Designing a minibinder for a Haloferax MarR family regulator

How does a small helical protein grip a surface where tyrosine rings, acidic side chains and exposed backbone lie side by side? Nonpolar surfaces gain from being covered, but polar groups give up water when buried and need suitable partners in return. That is the problem posed by this site on our target, a MarR family transcriptional regulator from Haloferax.

Target sequence: MTPEQGGHTPLSPRAKQAFEHLQPIIDEYESGMPVTDARQQLQSADQDPDAVDELLNKGYLYEVEGRVYVT

Starting binder, 91 residues long: SPLTRKLIGIIESMLSALDGALTMLRRLYKTSGNPALVRRKILRVEAFKRHLEQLYNLAVNGDIEYSELEWFVKGFQKEFRKIMAWVASLN

Here is the predicted structure of the unmutated complex.
Amino acid sequence: MTPEQGGHTPLSPRAKQAFEHLQPIIDEYESGMPVTDARQQLQSADQDPDAVDELLNKGYLYEVEGRVYVT
Amino acid sequence: SPLTRKLIGIIESMLSALDGALTMLRRLYKTSGNPALVRRKILRVEAFKRHLEQLYNLAVNGDIEYSELEWFVKGFQKEFRKIMAWVASLN
């Protein structure tokens, strides 16, 4: 069974789509993107804002004080 | 495998550099004119190091396929360079 701490498993289709959308936007932030802004970006793109949680759980993003960074 | 061992070595090198950065930042925090900035740098380095340690453990235990490990190492290397540049900056 794959360890669930920080997970490095393949992304679901919705999370893969979300990562492709968010990665360049987050890269433009000097101090990380607020997690609420990341969810709003997905919602504005007609994507699932909860995909952010999968990206965090699987280690594609990490969070510091309410801001997300690309790993 | 020799290729996997090379990637593990890259991870170990980054972890060592992050430890050095944390030592420096913690000393700087006590004397900095901008302790809030230094604290933010410490927290980001700590969070990044924690995630890199998780990847390291997967790699040394053989719990990740080579292609996935290579992909993640490249991502961590890109972020590592950004973090280390930011840590060295005055801002």

All structures and outcomes here come from computation, and none was measured by experiment. Each mutant is made from, and compared with, the best design so far, called the parent. Target residues are labelled as such, and all others belong to the binder.

We begin with F72R in helix 3, where the phenylalanine rests against target Y60. How does this mutant fare compared with the starting design?

Result: It is predicted to fare far better, and it becomes the parent. R72 hydrogen-bonds to the backbone of target G59 and to target T71. Arginine probably satisfies polar groups to which a phenyl ring can offer no such bond.

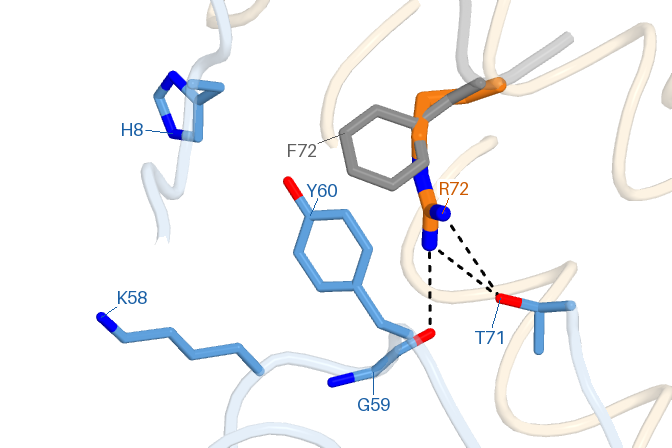
F72R is shown with the old side chain in gray, the new one in orange, and target H8, K58, G59, Y60 and T71 in blue. Throughout, dashed lines are the polar contacts of just the one model drawn; only those that persist from model to model count as bonds in the text.

R40S in helix 2 comes together with I83V in helix 3. R40 only grazes target E65, as I83 does target Y62. What is the impact on binding strength?

Result: Predicted strength increases, and both edits are carried forward. S40 hydrogen-bonds to target E65, while R39 loses its salt bridge to that residue and V83 remains at the fringe. The serine's bond may help, but neither edit is tested alone, so neither can take the credit.

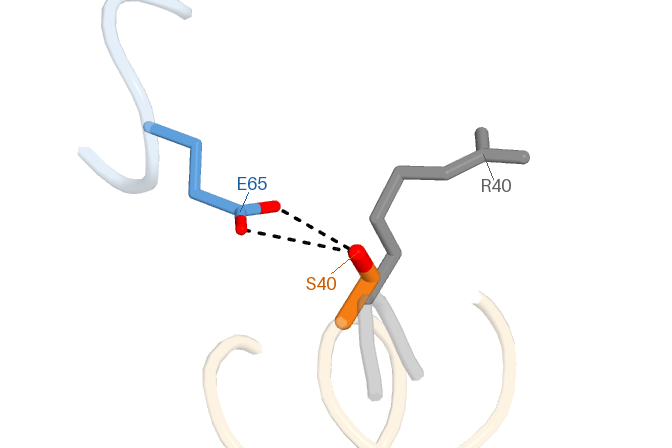
R40S is shown beside target E65.

R72L replaces an arginine that, in this parent, bonds to the backbone of target G59 and lies against target Y60. Suppose someone claims that the mutant is the better binder. Would you agree?

Result: Disagree; it is predicted to bind far worse. L72 merely brushes target E4 and Q5. Leucine is shorter and its side chain cannot donate a hydrogen bond, which likely explains the loss.

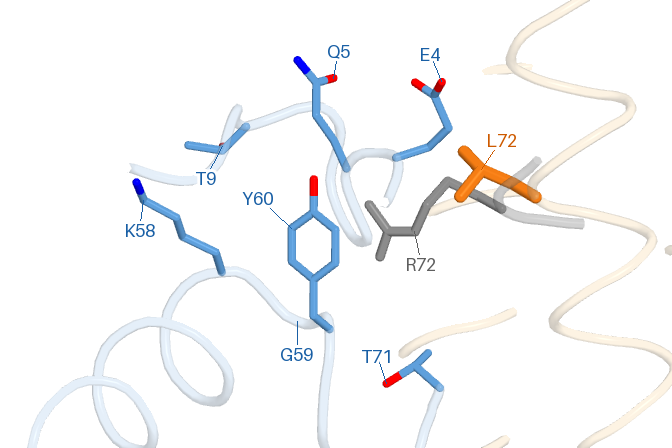
R72L is shown with target E4, Q5, G59, Y60 and T71.

F48N in helix 2 is paired with E79Q in helix 3. F48 sits against target Y62, while E79 hydrogen-bonds to that tyrosine and touches both it and target V70. Does the pair compromise binding?

Result: Yes, predicted binding suffers severely, and the mutant cannot be placed reliably on the target. Losing a ring and a charge around target Y62 is a plausible cause, though their effects cannot be separated here.

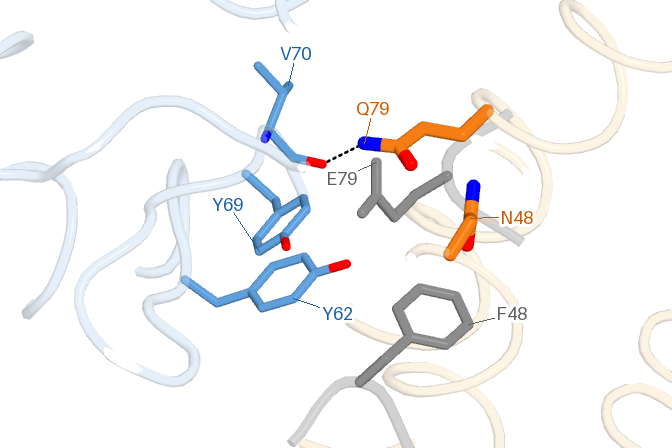
F48N and E79Q are shown with target Y62, Y69 and V70.

H51A trims a helix 2 histidine that presses on target G59, Y62 and T71. Is that bad news for binding?

Result: No, the prediction is good news, and this mutant becomes the parent. A51 hardly reaches those residues, and the binder shifts. Q54 now hydrogen-bonds to the backbone of target N57 and G59, and E68 to target Y60, while K82 loses its bond to the backbone of target D27. Removing bulk seems to let neighbouring side chains settle into a better fit.

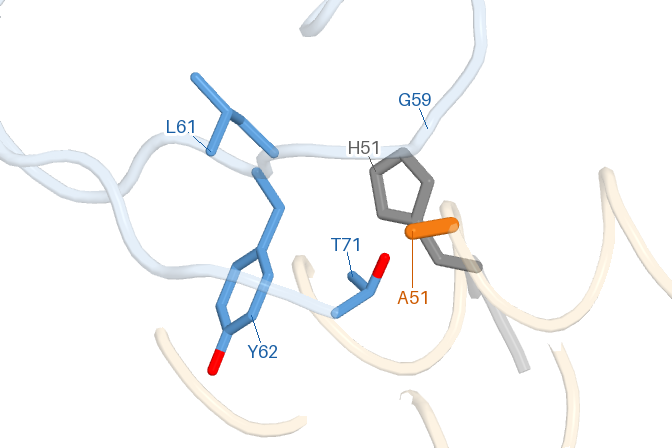
H51A is shown with target G59, L61, Y62 and T71.

R44A shortens another helix 2 residue, an arginine that hydrogen-bonds to target Y62 and lies across target Y62, V64 and Y69. How does this mutant compare with the parent?

Result: It fares worse in the prediction. A44 keeps contact only with target V64. Elsewhere, E79 gains contact with target T71 and K78 loses a salt bridge to target D27. The arginine's reach and polar tip apparently do work that a methyl group cannot.

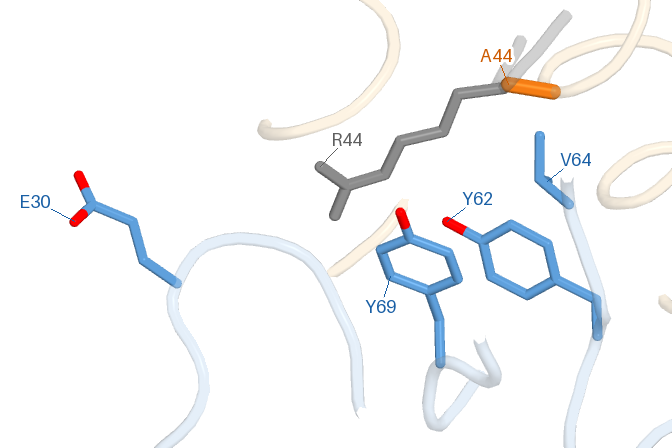
R44A is shown with target E30, Y62, V64 and Y69.

F48I exchanges the ring that rests on target Y62 for a branched aliphatic side chain. What happens to binding strength?

Result: Computed strength drops sharply, and no dependable bound arrangement emerges. Because this edit stands alone, it suggests that being hydrophobic is not enough at position 48. The flat shape of phenylalanine probably matters too.

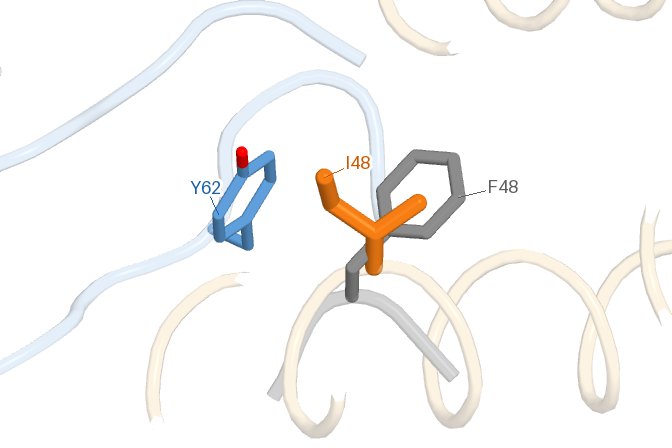
F48I is shown beside target Y62.

L43M puts a more flexible side chain in helix 2, where leucine leans on target E65. Would you accept the claim that it improves on the parent?

Result: Disagree; predicted binding is about equal, so the parent stays. M43 leans on the same glutamate, which suggests that either side chain can do this job. A new hydrogen bond between the backbones of D63 and target H8 brings no evident advantage.

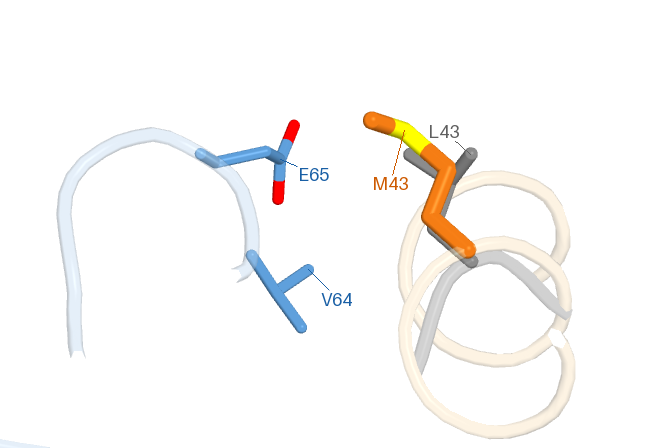
L43M is shown with target V64 and E65.

E68Y and E79P both alter helix 3. E68 hydrogen-bonds to target Y60, and E79 bonds to and rests on target Y62. Do these edits compromise binding?

Result: Yes, modelled binding is far worse. Y68 contacts target P10 and P79 contacts target T71, leaving the bonds to the tyrosines behind. Q54 loses its bond to target G59, W71 its contact with target F19, and K78 its bridge to target D27. New links from R39 to target E65 and from K82 to the backbone of target D27 do not compensate. Proline may also distort the helix, but the blame cannot be assigned to one edit.

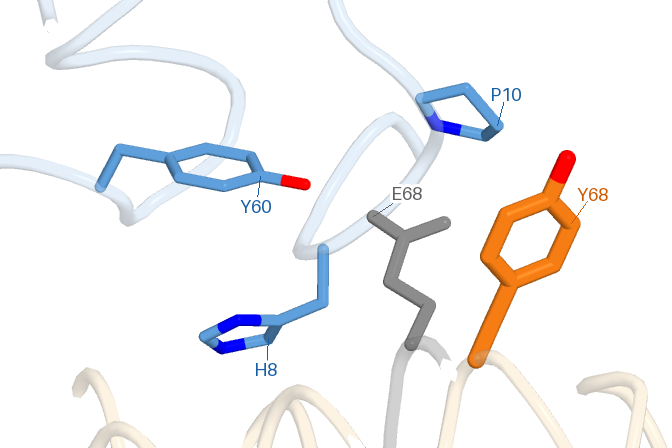
E68Y is shown with target H8, P10 and Y60.

K82E reverses the charge of a helix 3 lysine that only skims target D27. Does this spell trouble for binding?

Result: No, the prediction is neither good nor bad, and the edit is not kept. E82 has no lasting contact with the target, and the salt bridge from K78 to target D27 disappears. This edge of the interface seems to contribute little.

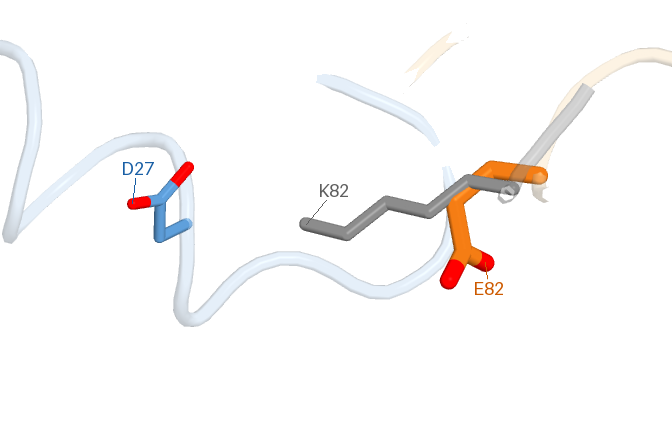
K82E is shown beside target D27.

R44I places a branched hydrocarbon where arginine bonds to target Y62 and covers target Y62, V64 and Y69. How does the mutant fare?

Result: It is predicted to fare worse. Like alanine, isoleucine touches only target V64, and K78 again loses its bridge. Since K82E sheds that bridge at no clear cost, the missing tyrosine contacts are the likelier cause for both edits at position 44.

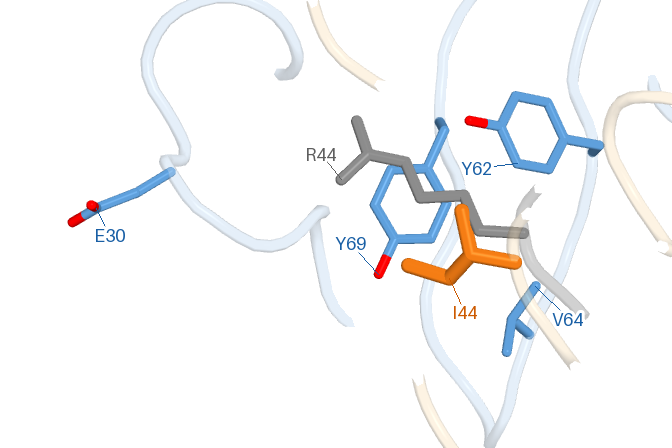
R44I is shown with target E30, Y62, V64 and Y69.

L43F is combined with R72G. L43 touches target E65, while R72 lies on target Y60 and bonds to target T71 and the backbone of target G59. What is the effect on binding strength?

Result: Expected strength falls steeply, with no trustworthy placement of the binder. Glycine removes the whole side chain and tends to loosen helices. Given R72L, that edit is the stronger suspect, although L43F is not tested separately.

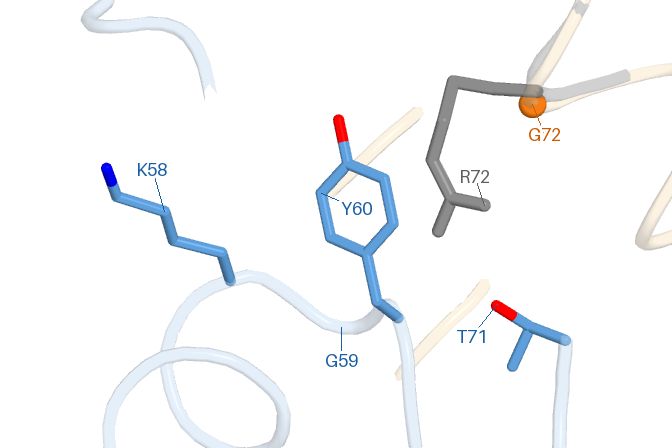
R72G is shown, overlaid on the parent's pose, with target K58, G59, Y60 and T71.

R72N offers a short polar side chain in place of the arginine that reaches target G59, Y60 and T71. Someone proposes that it binds better. Do you agree?

Result: Disagree; it binds far worse in the model. N72 makes only glancing contact with target H8, and the hydrogen bonds made by Q54 and E68 vanish too. Polarity without arginine's length and charge appears insufficient.

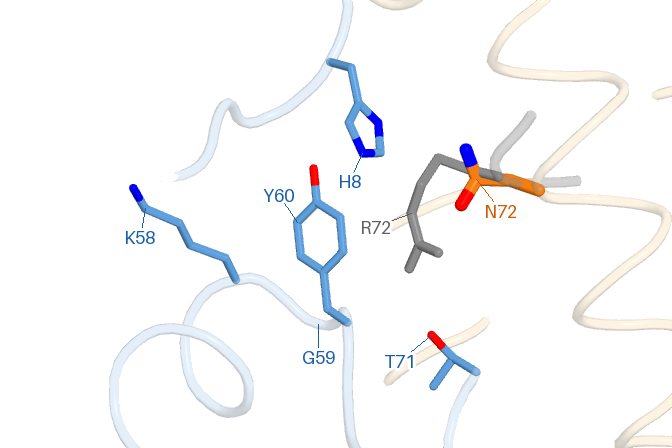
R72N is shown with target H8, G59, Y60 and T71.

R72P puts proline at the same helix 3 position, replacing the side chain that contacts target G59, Y60 and T71. Is binding compromised?

Result: Yes, and by a large predicted margin. The binder shifts, with P72 against target G6. R39 regains its salt bridge to target E65, but Q54 and E68 lose their hydrogen bonds. Proline cannot supply arginine's bonds and may bend the helix as well.

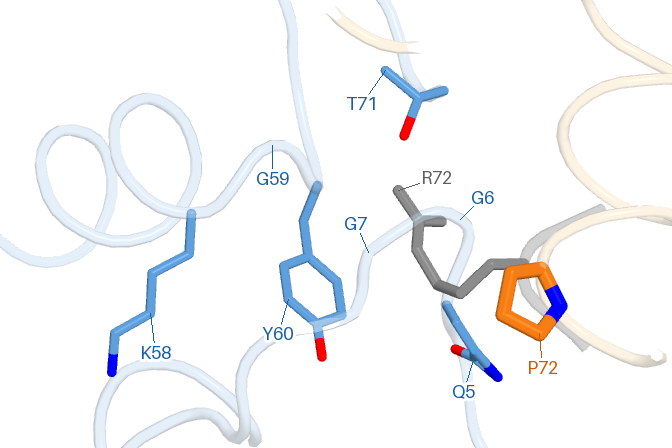
R72P is shown with target G6, G59, Y60 and T71.

L43Y brings an aromatic ring to the spot where leucine meets target E65. Is this bad news for the binder?

Result: No, predicted binding is about the same, and the parent is retained. Y43 still rests on target E65. Leucine, methionine and tyrosine all serve, so this position probably has room to spare.

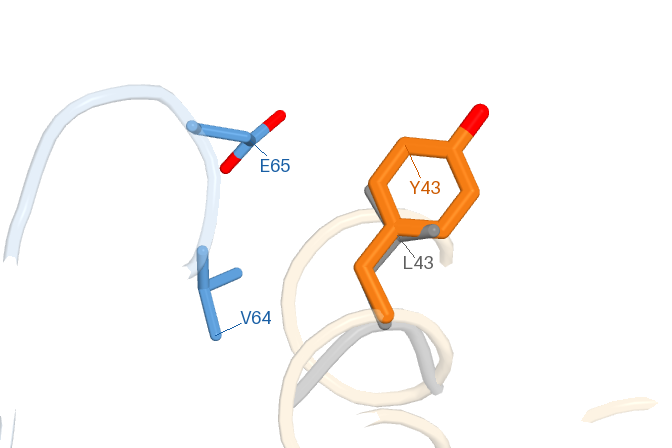
L43Y is shown with target V64 and E65.

R44Y and F48W put large rings on neighbouring turns of helix 2. Both original residues touch target Y62, and R44 also bonds to it and contacts target V64 and Y69. How does this mutant compare?

Result: It fares far worse in the computation, which finds no convincing way for it to sit on the target. Crowding around target Y62 is possible, but there are no reliable contacts to confirm this or to single out either edit.

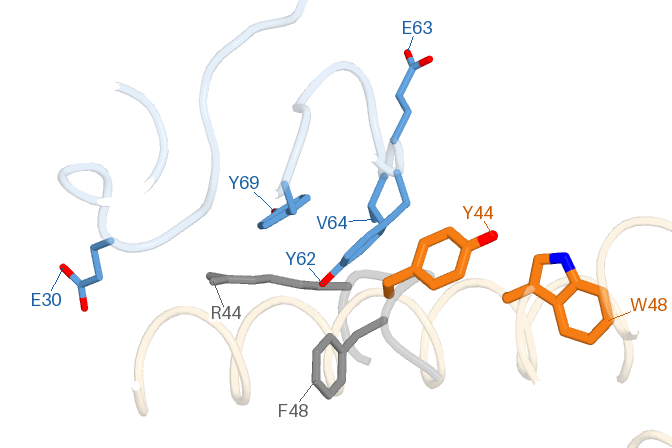
R44Y and F48W are shown with target Y62, E63, V64 and Y69.

D63Y changes a binder loop residue that scarcely meets target H8. What does it do to binding strength?

Result: Predicted strength is essentially unaffected, and the edit is left behind. Y63 brushes target Q5, G6 and H8, while W71 loses contact with target F19. The new ring probably buries too little surface to matter.

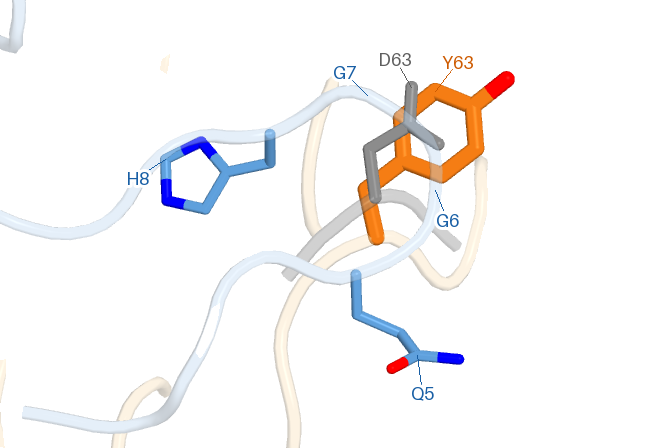
D63Y is shown with target Q5, G6, G7 and H8.

R72H substitutes a polar ring for the arginine that lies on target Y60 and bonds to target G59 and T71. Would you agree with a claim that this makes a better binder?

Result: Disagree; its predicted binding is far worse. H72 still rests on target Y60, but arginine's hydrogen bonds are gone, as is the bond from E68 to target Y60. As with the starting phenylalanine, covering the tyrosine seems no substitute for reaching the polar groups nearby.

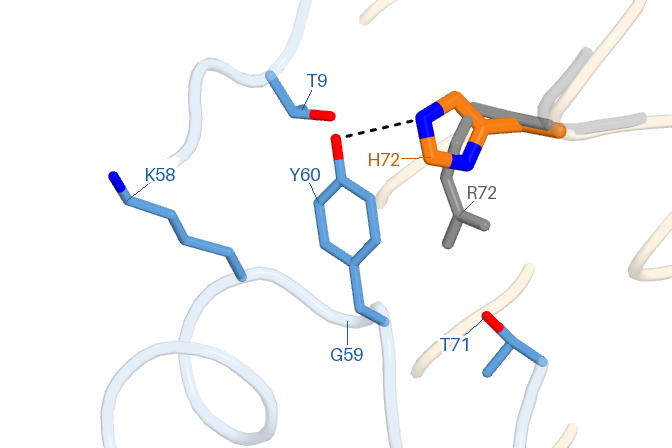
R72H is shown with target T9, K58, G59, Y60 and T71.

I64L, in the binder loop, comes with F76D in helix 3. I64 lightly touches target H8, and F76 covers target T71. Do these edits weaken binding?

Result: Yes, the prediction is far worse, and the bound position becomes uncertain. Replacing a ring with a short, charged side chain that is costly to bury is the likelier cause, though the mild loop edit cannot be cleared.

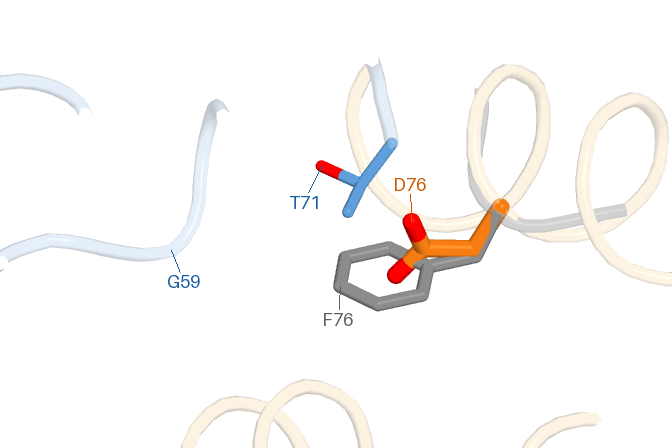
F76D is shown, overlaid on the parent's pose, with target G59 and T71.

The best design overall is therefore the parent established by H51A, which carries R40S, H51A, F72R and I83V. It is predicted to bind far better than the start, and its interface is modelled with confidence.

Final sequence: SPLTRKLIGIIESMLSALDGALTMLRRLYKTSGNPALVRSKILRVEAFKRALEQLYNLAVNGDIEYSELEWRVKGFQKEFRKVMAWVASLN

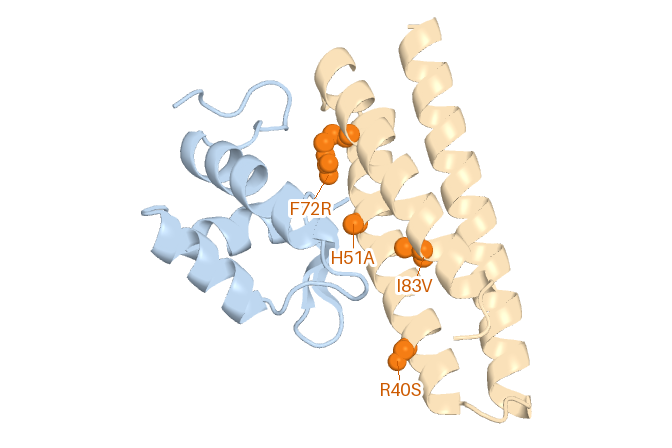
The final complex is shown with the target in pale blue, the binder in pale orange, and the side chains that differ from the start as orange spheres.

What, then, does this target want? The predictions most clearly favor arginine at binder position 72, where it can lie on target Y60 while bonding to target T71 and the backbone of target G59. Phenylalanine, leucine, asparagine, proline and histidine all fall far short. They also favor a small alanine at 51, which accompanies hydrogen bonds from Q54 to the target backbone and from E68 to target Y60.

Around target Y62, the predictions favor a long, hydrogen-bonding arginine at 44 and a flat phenylalanine at 48. E68, F76 and E79 are sensible to retain, although the evidence for each comes from paired edits. Positions 43, 63 and 82 tolerate the single edits tried, without clear gain. The changes to avoid are aliphatic replacements at 44 and 48, loss of arginine at 72, and probably proline within helix 3 or a negative charge at 76.